Side-chain replacements in a nanobody against an Hpt domain protein

The starting design was a 126-residue nanobody (VHH) that the modelling could not place on its target with any confidence. That target was an Hpt domain-containing protein from Acetobacteraceae, and the sequence used may be just one domain of it. Nothing here was measured: both the structures and the effects on binding were computed.

Target sequence: MIDSSLHRPRASGPSRTGLTTGTMALPPGLAKLCGEELLTRAPKLRSAIALQQREVAREHAHALKGMAANFGLKPLAEALAGLEAAAKQTDAPLDASMQAVEAEIPPALSALGMG

Starting nanobody: EVQLVESGGGLVQPGGSLRLSCAASGRTVSDLNMAWFRQAPGQEREFVAGIFGSRGRTLYADSVRGRFTNSRDNSKNTLYLQMNSLRAEDTAVYYCAAQPNGDFVLSIFLGKDLYWGQGTLVTVSS

The two are predicted to dock like this:
Amino acid sequence: MIDSSLHRPRASGPSRTGLTTGTMALPPGLAKLCGEELLTRAPKLRSAIALQQREVAREHAHALKGMAANFGLKPLAEALAGLEAAAKQTDAPLDASMQAVEAEIPPALSALGMG
Amino acid sequence: EVQLVESGGGLVQPGGSLRLSCAASGRTVSDLNMAWFRQAPGQEREFVAGIFGSRGRTLYADSVRGRFTNSRDNSKNTLYLQMNSLRAEDTAVYYCAAQPNGDFVLSIFLGKDLYWGQGTLVTVSS
Repeated sequence: MIDSSLHRPRASGPSRTGLTTGTMALPPGLAKLCGEELLTRAPKLRSAIALQQREVAREHAHALKGMAANFGLKPLAEALAGLEAAAKQTDAPLDASMQAVEAEIPPALSALGMG
Repeated sequence: EVQLVESGGGLVQPGGSLRLSCAASGRTVSDLNMAWFRQAPGQEREFVAGIFGSRGRTLYADSVRGRFTNSRDNSKNTLYLQMNSLRAEDTAVYYCAAQPNGDFVLSIFLGKDLYWGQGTLVTVSS
């Protein structure tokens, strides 16, 4: 279980001119860095599901959905949204939603430059 | 909780150099994703340079690549931004920002849920 003490108090920064799509001037190498994060975080999402840690699973799914959306990875973003929604429901099964996410990981990695 | 204190700003002529420092406390810099942002008057805050993960992978905005170098010194728990070949358009308040290495790296580029320093002013003028 991820400890809630990992949520840190932070001052919000001012409005940020950020890229919310995968087509704007992001630093070179960001797509590959995000692909590496997908590789490390997807097993953590699977582990949270196996340990019945539904809120932890929801948090991982939410973060990964945000990344997928910003890079235009629509099938992965949709699968993660489905998993996030299922994790919010009491006792809804998560295995099918997780399988849908896992099916979209290889194409997402290819789109992020991981081959 | 992480606290960040920037220093090293000042007035410099075009073509000159400055080194900014961001002293961190509360966590070691090797456990943080860290970045420099800048905000010129009347402009939105923009990403300048970042250093990510325990291995210290660096990314730079196109406008500064080749002129600025981001680095960490674990013994001083400090992030540095070496700025060379400075131009008038580099004039801005420079901010240090951080998140734990476990946080999603895209958040730092979006400026969300970060620890922020107070800023240090860099003025590049003749």

Residues are numbered sequentially along each chain, not by an antibody scheme. Each mutant was compared with the parent sequence, meaning the best design at that point.

The first mutant changed Phe109 to Leu in the binder's CDR3 loop. With no reliable starting pose, the phenylalanine had no known partners. Adding this replacement was predicted to make binding weaker. The mutant had no dependable pose either, so no contact could explain the loss, and the parent sequence was kept.

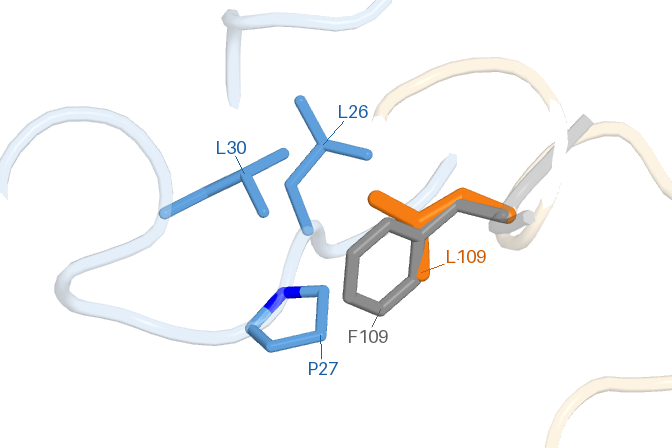
Phe109 to Leu near target Leu26, Pro27 and Leu30, with the old binder laid onto the new pose; in the close-ups the old side chain is gray, the new one orange and target residues blue. The close-ups each come from a single predicted structure, whose polar contacts are dashed; the text goes by what most predictions agree on, which may be fewer bonds.

Next came Leu110 to Glu, at the neighboring CDR3 position, whose contacts were likewise unknown. The prediction: a worse binder. The placement remained uncertain. Putting a charge where a greasy side chain had been can be costly if the site is buried, but that was only a guess here, and Leu110 stayed.

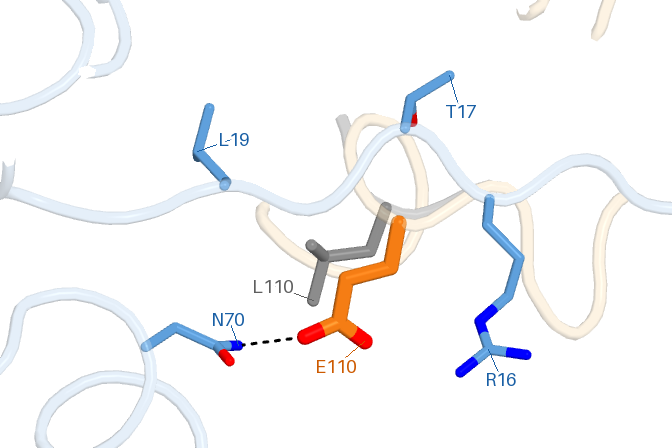
Leu110 to Glu, with target Arg16, Thr17, Leu19 and Asn70.

Phe104 to Leu altered another CDR3 residue with no established partners. With this replacement present, the binder's hold on the target was expected to tighten. A credible pose now appeared, in which Leu104 lay against the target's helical residues Glu37, Arg41, Ala63 and Leu64. Glutamate and arginine have hydrocarbon stems beneath their charged tips, so together with alanine and leucine they can line a nonpolar hollow. Leucine probably fitted it better than a broad, rigid ring. This mutant became the parent sequence.

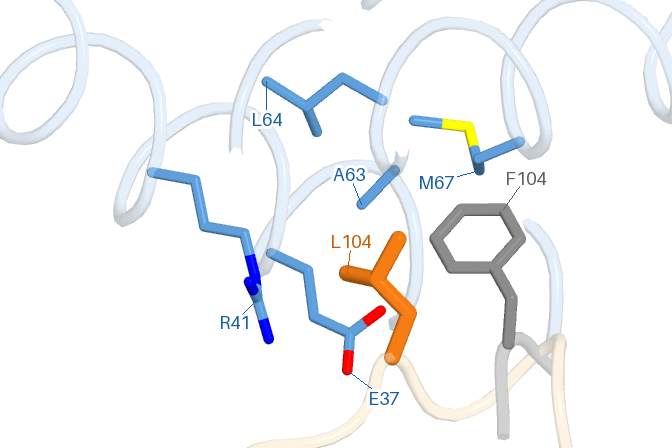
Phe104 to Leu, with target Glu37, Arg41, Ala63, Leu64 and Met67.

In that pose, CDR3 residue Leu106 rested on the target's Met67, Asn70 and Phe71, and the next mutant changed Leu106 to Ser. Looking at the serine, the computed verdict was strongly unfavorable. The binder could no longer be placed reliably. Methionine and phenylalanine offer a greasy surface that a short, polar serine would cover poorly, which likely explained the loss. The replacement was dropped.

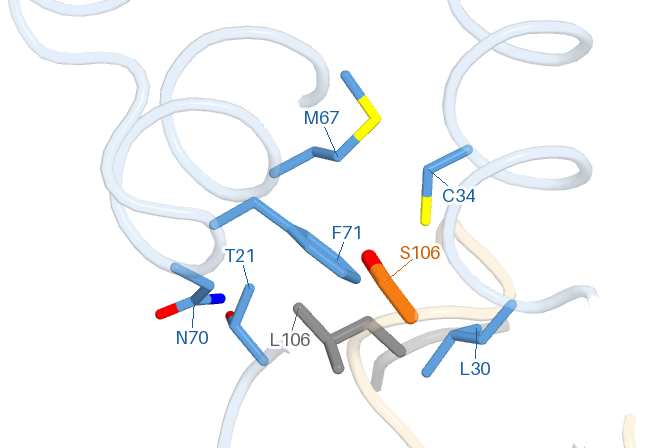
Leu106 to Ser, with target residues including Met67, Asn70 and Phe71.

Another mutant combined Leu106 to Phe with Leu110 to Gly. In the parent sequence, the first leucine covered that same patch and the second touched the target's Asn70. This variant's predicted binding fell far short of the parent's, and its pose was uncertain. The ring may have crowded the patch, or glycine may have removed useful packing and loosened the loop. Neither change was tested alone, so the blame could not be divided. Both leucines were retained.

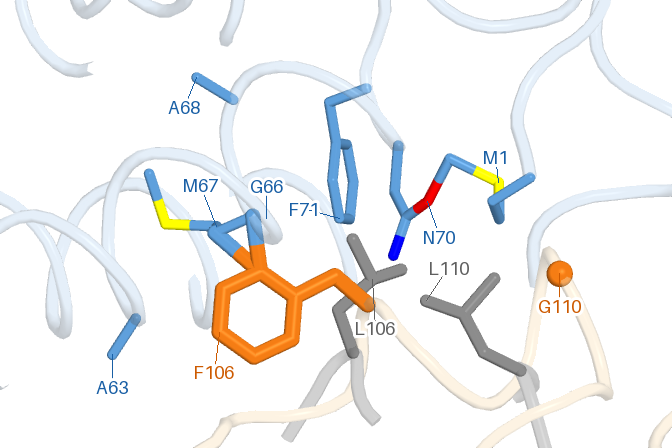
Leu106 to Phe and Leu110 to Gly, with target residues including Met67, Asn70 and Phe71.

Leu104 to Val was then paired with Asp113 to Leu, both in CDR3. Leu104 had been nestled among the target's Glu37, Arg41, Ala63 and Leu64, while Asp113 had no consistent contact. Adding the pair was predicted to leave binding about the same. The shorter valine kept Glu37, Arg41 and Ala63 but no longer reached Leu64, and Leu113 found no steady partner. The pose also shifted, bringing the binder's Phe109 onto target Leu26, so a gain in one place may have balanced a loss in another. Neither replacement was carried forward.

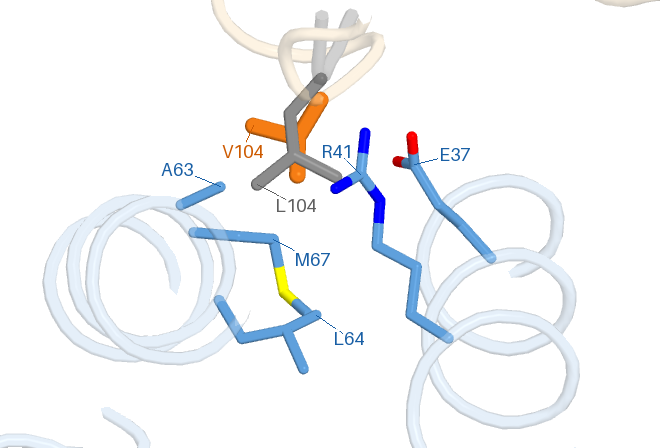
Leu104 to Val in the mutant also carrying Asp113 to Leu, with target Glu37, Arg41, Ala63, Leu64 and Met67.

The following mutant joined Leu104 to Phe with Val105 to Ile. Beside Leu104 and its hollow, CDR3 residue Val105 had leaned on the target's Leu33 and Glu37 and made a backbone hydrogen bond to Glu37. The computed result: a much worse binder, with no trustworthy pose. Restoring phenylalanine undid the earlier gain at position 104, which could account for much of this. Whether the extra carbon of isoleucine also hurt could not be separated out, and the parent sequence stood.

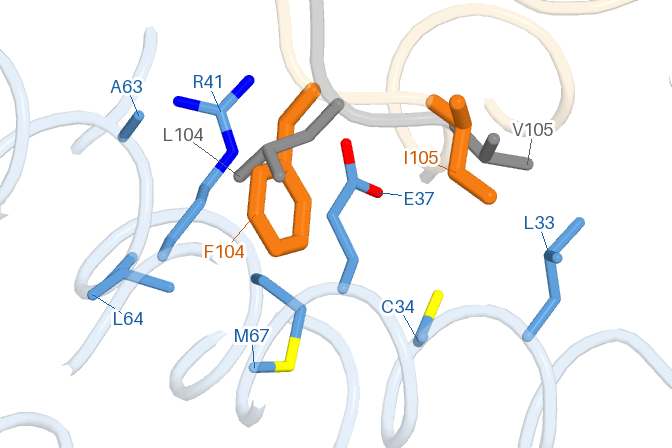
Leu104 to Phe and Val105 to Ile, with target residues including Leu33, Glu37, Arg41, Ala63 and Leu64.

Leu104 to Val was also tried alone, again replacing the side chain that spanned target Glu37, Arg41, Ala63 and Leu64. With only this replacement present, the binder's grip was predicted to loosen, and the model no longer settled on a pose. Valine is shorter and branches closer to the backbone, so it plausibly underfilled a space where phenylalanine had been too bulky. The comparison also suggested that Asp113 to Leu had compensated indirectly in the earlier pair. Leu104 was kept.

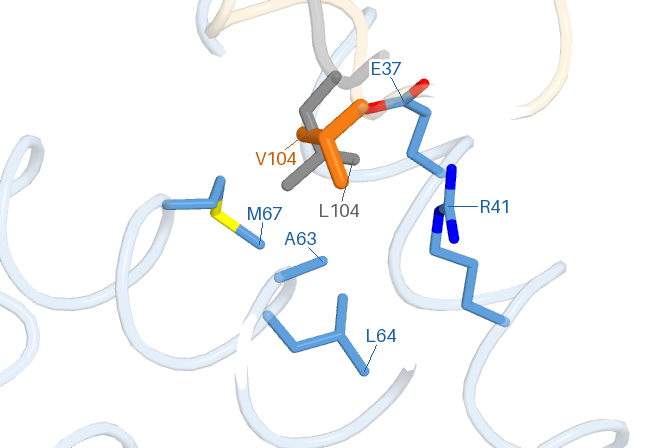
Leu104 to Val, with target Glu37, Arg41, Ala63, Leu64 and Met67.

Val105 to His changed the binder residue that sat against target Leu33 and Glu37 and hydrogen-bonded to the latter through its backbone. For histidine, the predicted verdict was heavily unfavorable, and no reliable placement remained. Histidine has the same backbone groups, but its larger, polar ring may have suited Leu33 poorly and pushed the main chain away from Glu37. The valine stayed.

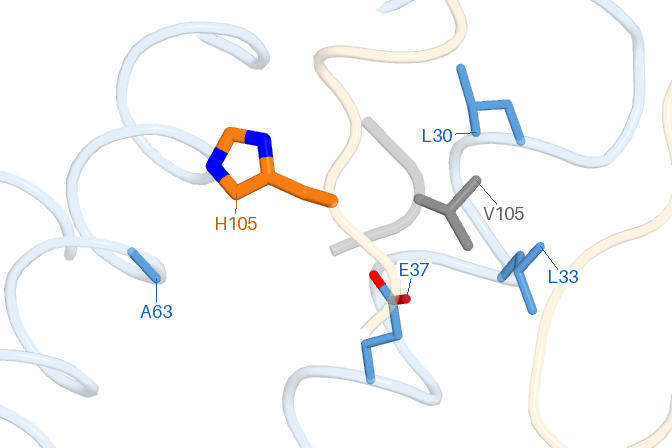
Val105 to His, laid onto the earlier design's pose, with target Leu30, Leu33, Glu37 and Ala63.

Gly111 to Leu put a side chain on a CDR3 position that had no steady contact with the target. This variant outperformed the parent sequence in predicted binding. Leu111 made no lasting contact either, but the pose shifted and the binder's Phe109 picked up target Leu26. Direct contacts at position 111 therefore did not explain the gain. One possibility was that replacing a flexible glycine restricted the loop and presented its neighbors better. The new parent sequence carried Leu104 and Leu111.

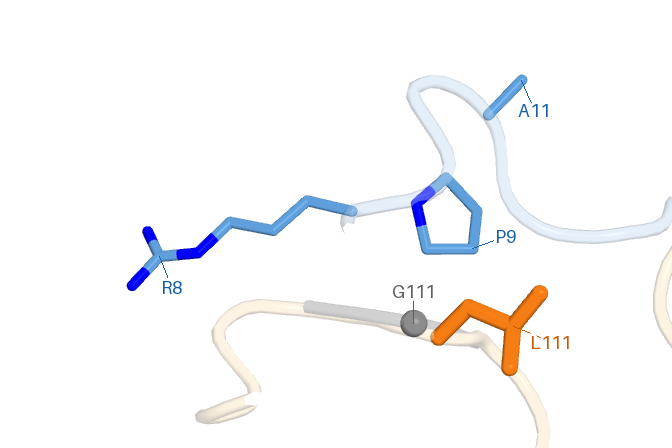
Gly111 to Leu, with target Arg8, Pro9 and Ala11.

The binder's Phe109 now lay across target Leu26 and Pro27, in a loop, and Leu30, in the adjoining helix. The next replacement was Phe109 to Tyr. Adding that single hydroxyl was expected to make binding much weaker, and the pose became unreliable. All of those partners were nonpolar, so the hydroxyl may have lacked room or been buried without a hydrogen-bonding partner. Phenylalanine was retained.

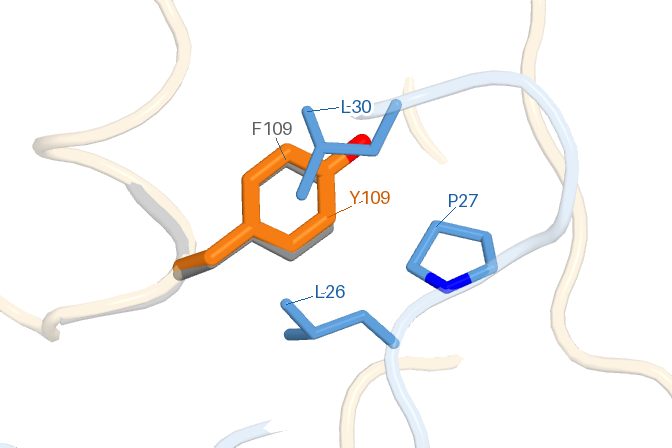
Phe109 to Tyr, laid onto the earlier design's pose, with target Leu26, Pro27 and Leu30.

The same chemical change was made in CDR2 as Phe52 to Tyr, where the original ring had pressed against the target's Leu33. The modelled outcome: a far worse binder. It had no convincing pose from which to read new contacts. A leucine side chain offers nothing to a hydroxyl, so added polarity or length at the ring's tip was a plausible cause. This replacement was discarded.

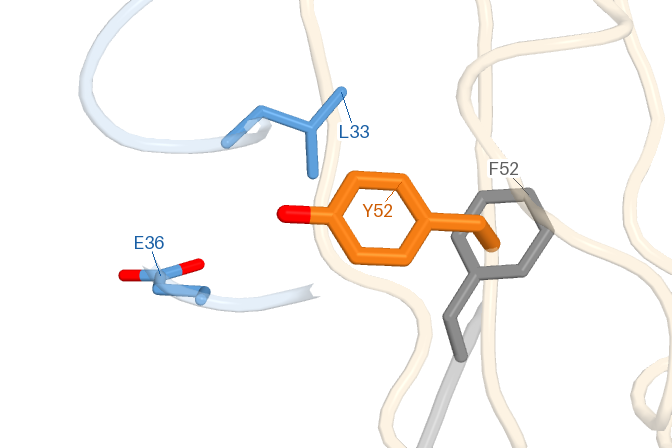
Phe52 to Tyr, with target Leu33 and Glu36.

Gly102 to Glu and Asp103 to Arg were introduced together in CDR3. Gly102 had made a backbone hydrogen bond to target Arg41, while Asp103 only grazed Glu37 and Arg41. With both replacements present, the binder's hold was predicted to tighten. Glu102 preserved the backbone bond, and Arg103 formed its own to Arg41. The pose shifted too, and the binder's Leu59 gained contact with target Leu33.

It would be tempting to credit charge pairing, but neither new side chain showed a salt bridge. A better-positioned backbone seemed the likelier reason, and neither replacement could be credited alone. Both joined the parent sequence.

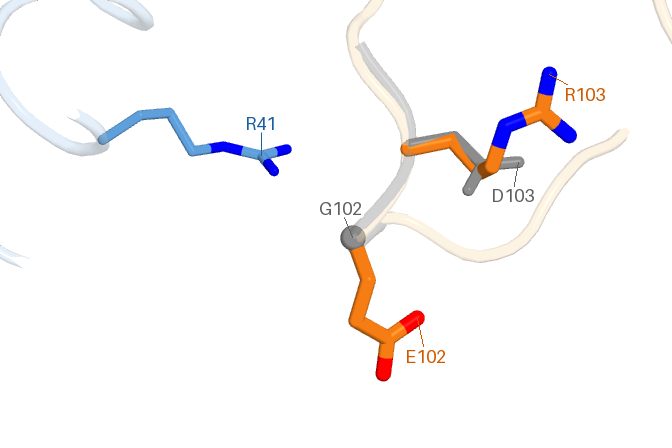
Gly102 to Glu and Asp103 to Arg beside target Arg41, with the old binder laid onto the new pose.

Phe109 to Gly removed the binder ring that covered target Leu26, Pro27 and Leu30. Here the computed verdict was sharply unfavorable, with no dependable pose. Glycine presumably left the patch bare and made the loop more flexible. Taken with the leucine and tyrosine results, this suggested that the site preferred a large, flat, wholly nonpolar side chain. Phe109 stayed.

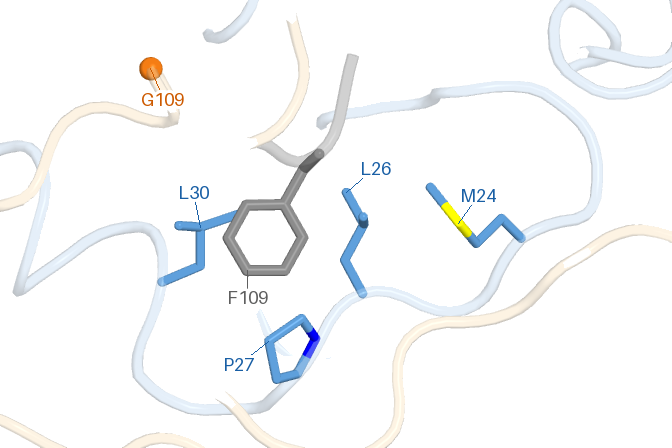
Phe109 to Gly, laid onto the earlier design's pose, with target Met24, Leu26, Pro27 and Leu30.

Leu59 to Thr changed a CDR2 residue that had bridged the target's Pro27, Gly29, Leu30 and Leu33. The threonine variant badly underperformed the parent sequence in predicted binding and could not be positioned with confidence. Being shorter and partly polar, threonine probably could not span this nonpolar stretch where loop meets helix. Leucine was kept.

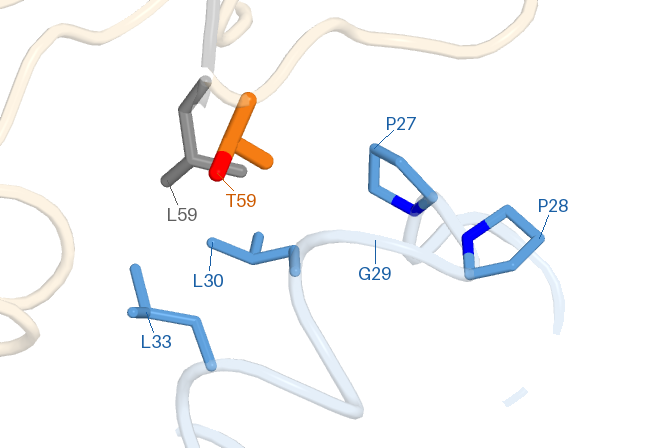
Leu59 to Thr, with target Pro27, Pro28, Gly29, Leu30 and Leu33.

The best design overall carried Gly102 to Glu, Asp103 to Arg, Phe104 to Leu and Gly111 to Leu, all in CDR3. It was predicted to bind far better than the starting nanobody, and its modelled interface was well defined.

Final nanobody: EVQLVESGGGLVQPGGSLRLSCAASGRTVSDLNMAWFRQAPGQEREFVAGIFGSRGRTLYADSVRGRFTNSRDNSKNTLYLQMNSLRAEDTAVYYCAAQPNERLVLSIFLLKDLYWGQGTLVTVSS

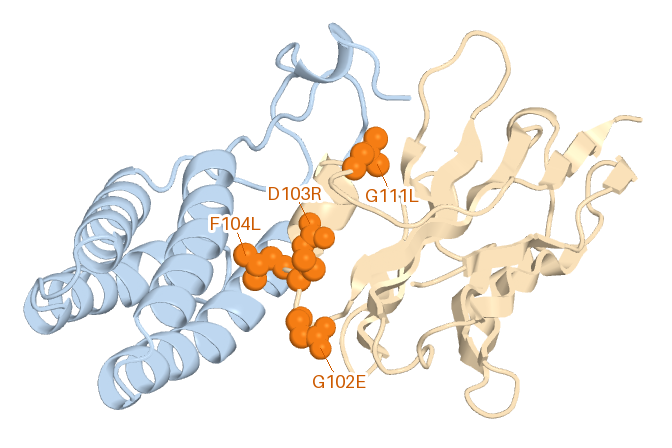
The final complex, with the target pale blue, the binder pale orange and side chains that differ from the start as orange spheres.

Around the edge of that interface, the binder's Arg57 touched target Leu33 and formed a salt bridge with Glu36. Framework residues took part as well: Phe37 met target Met24, Phe47 met Pro27, Asp62 met Pro28, and Glu44 hydrogen-bonded to Thr23. None of these binder positions was varied, so their importance was untested.

For this target, the predictions favored closely fitted nonpolar side chains. In CDR3, that meant leucine at 104 for the hollow formed by target Glu37, Arg41, Ala63 and Leu64, a compact valine at 105 against Leu33, leucine at 106 over Met67 and Phe71, phenylalanine at 109 over Leu26, Pro27 and Leu30, and leucine at 110 by Thr21 and Asn70. In CDR2, it meant Phe52 and Leu59 around target Leu33. The target's charged Glu37 and Arg41 were hydrogen-bonded through the binder's backbone at 102, 103 and 105, with Glu102 and Arg103 favored as a pair, and leucine was preferred to glycine at 111, probably for loop shape. The changes to avoid, by these predictions, were polar groups at the packing positions, even a lone hydroxyl, trimming those side chains, and putting a bulky ring at 104.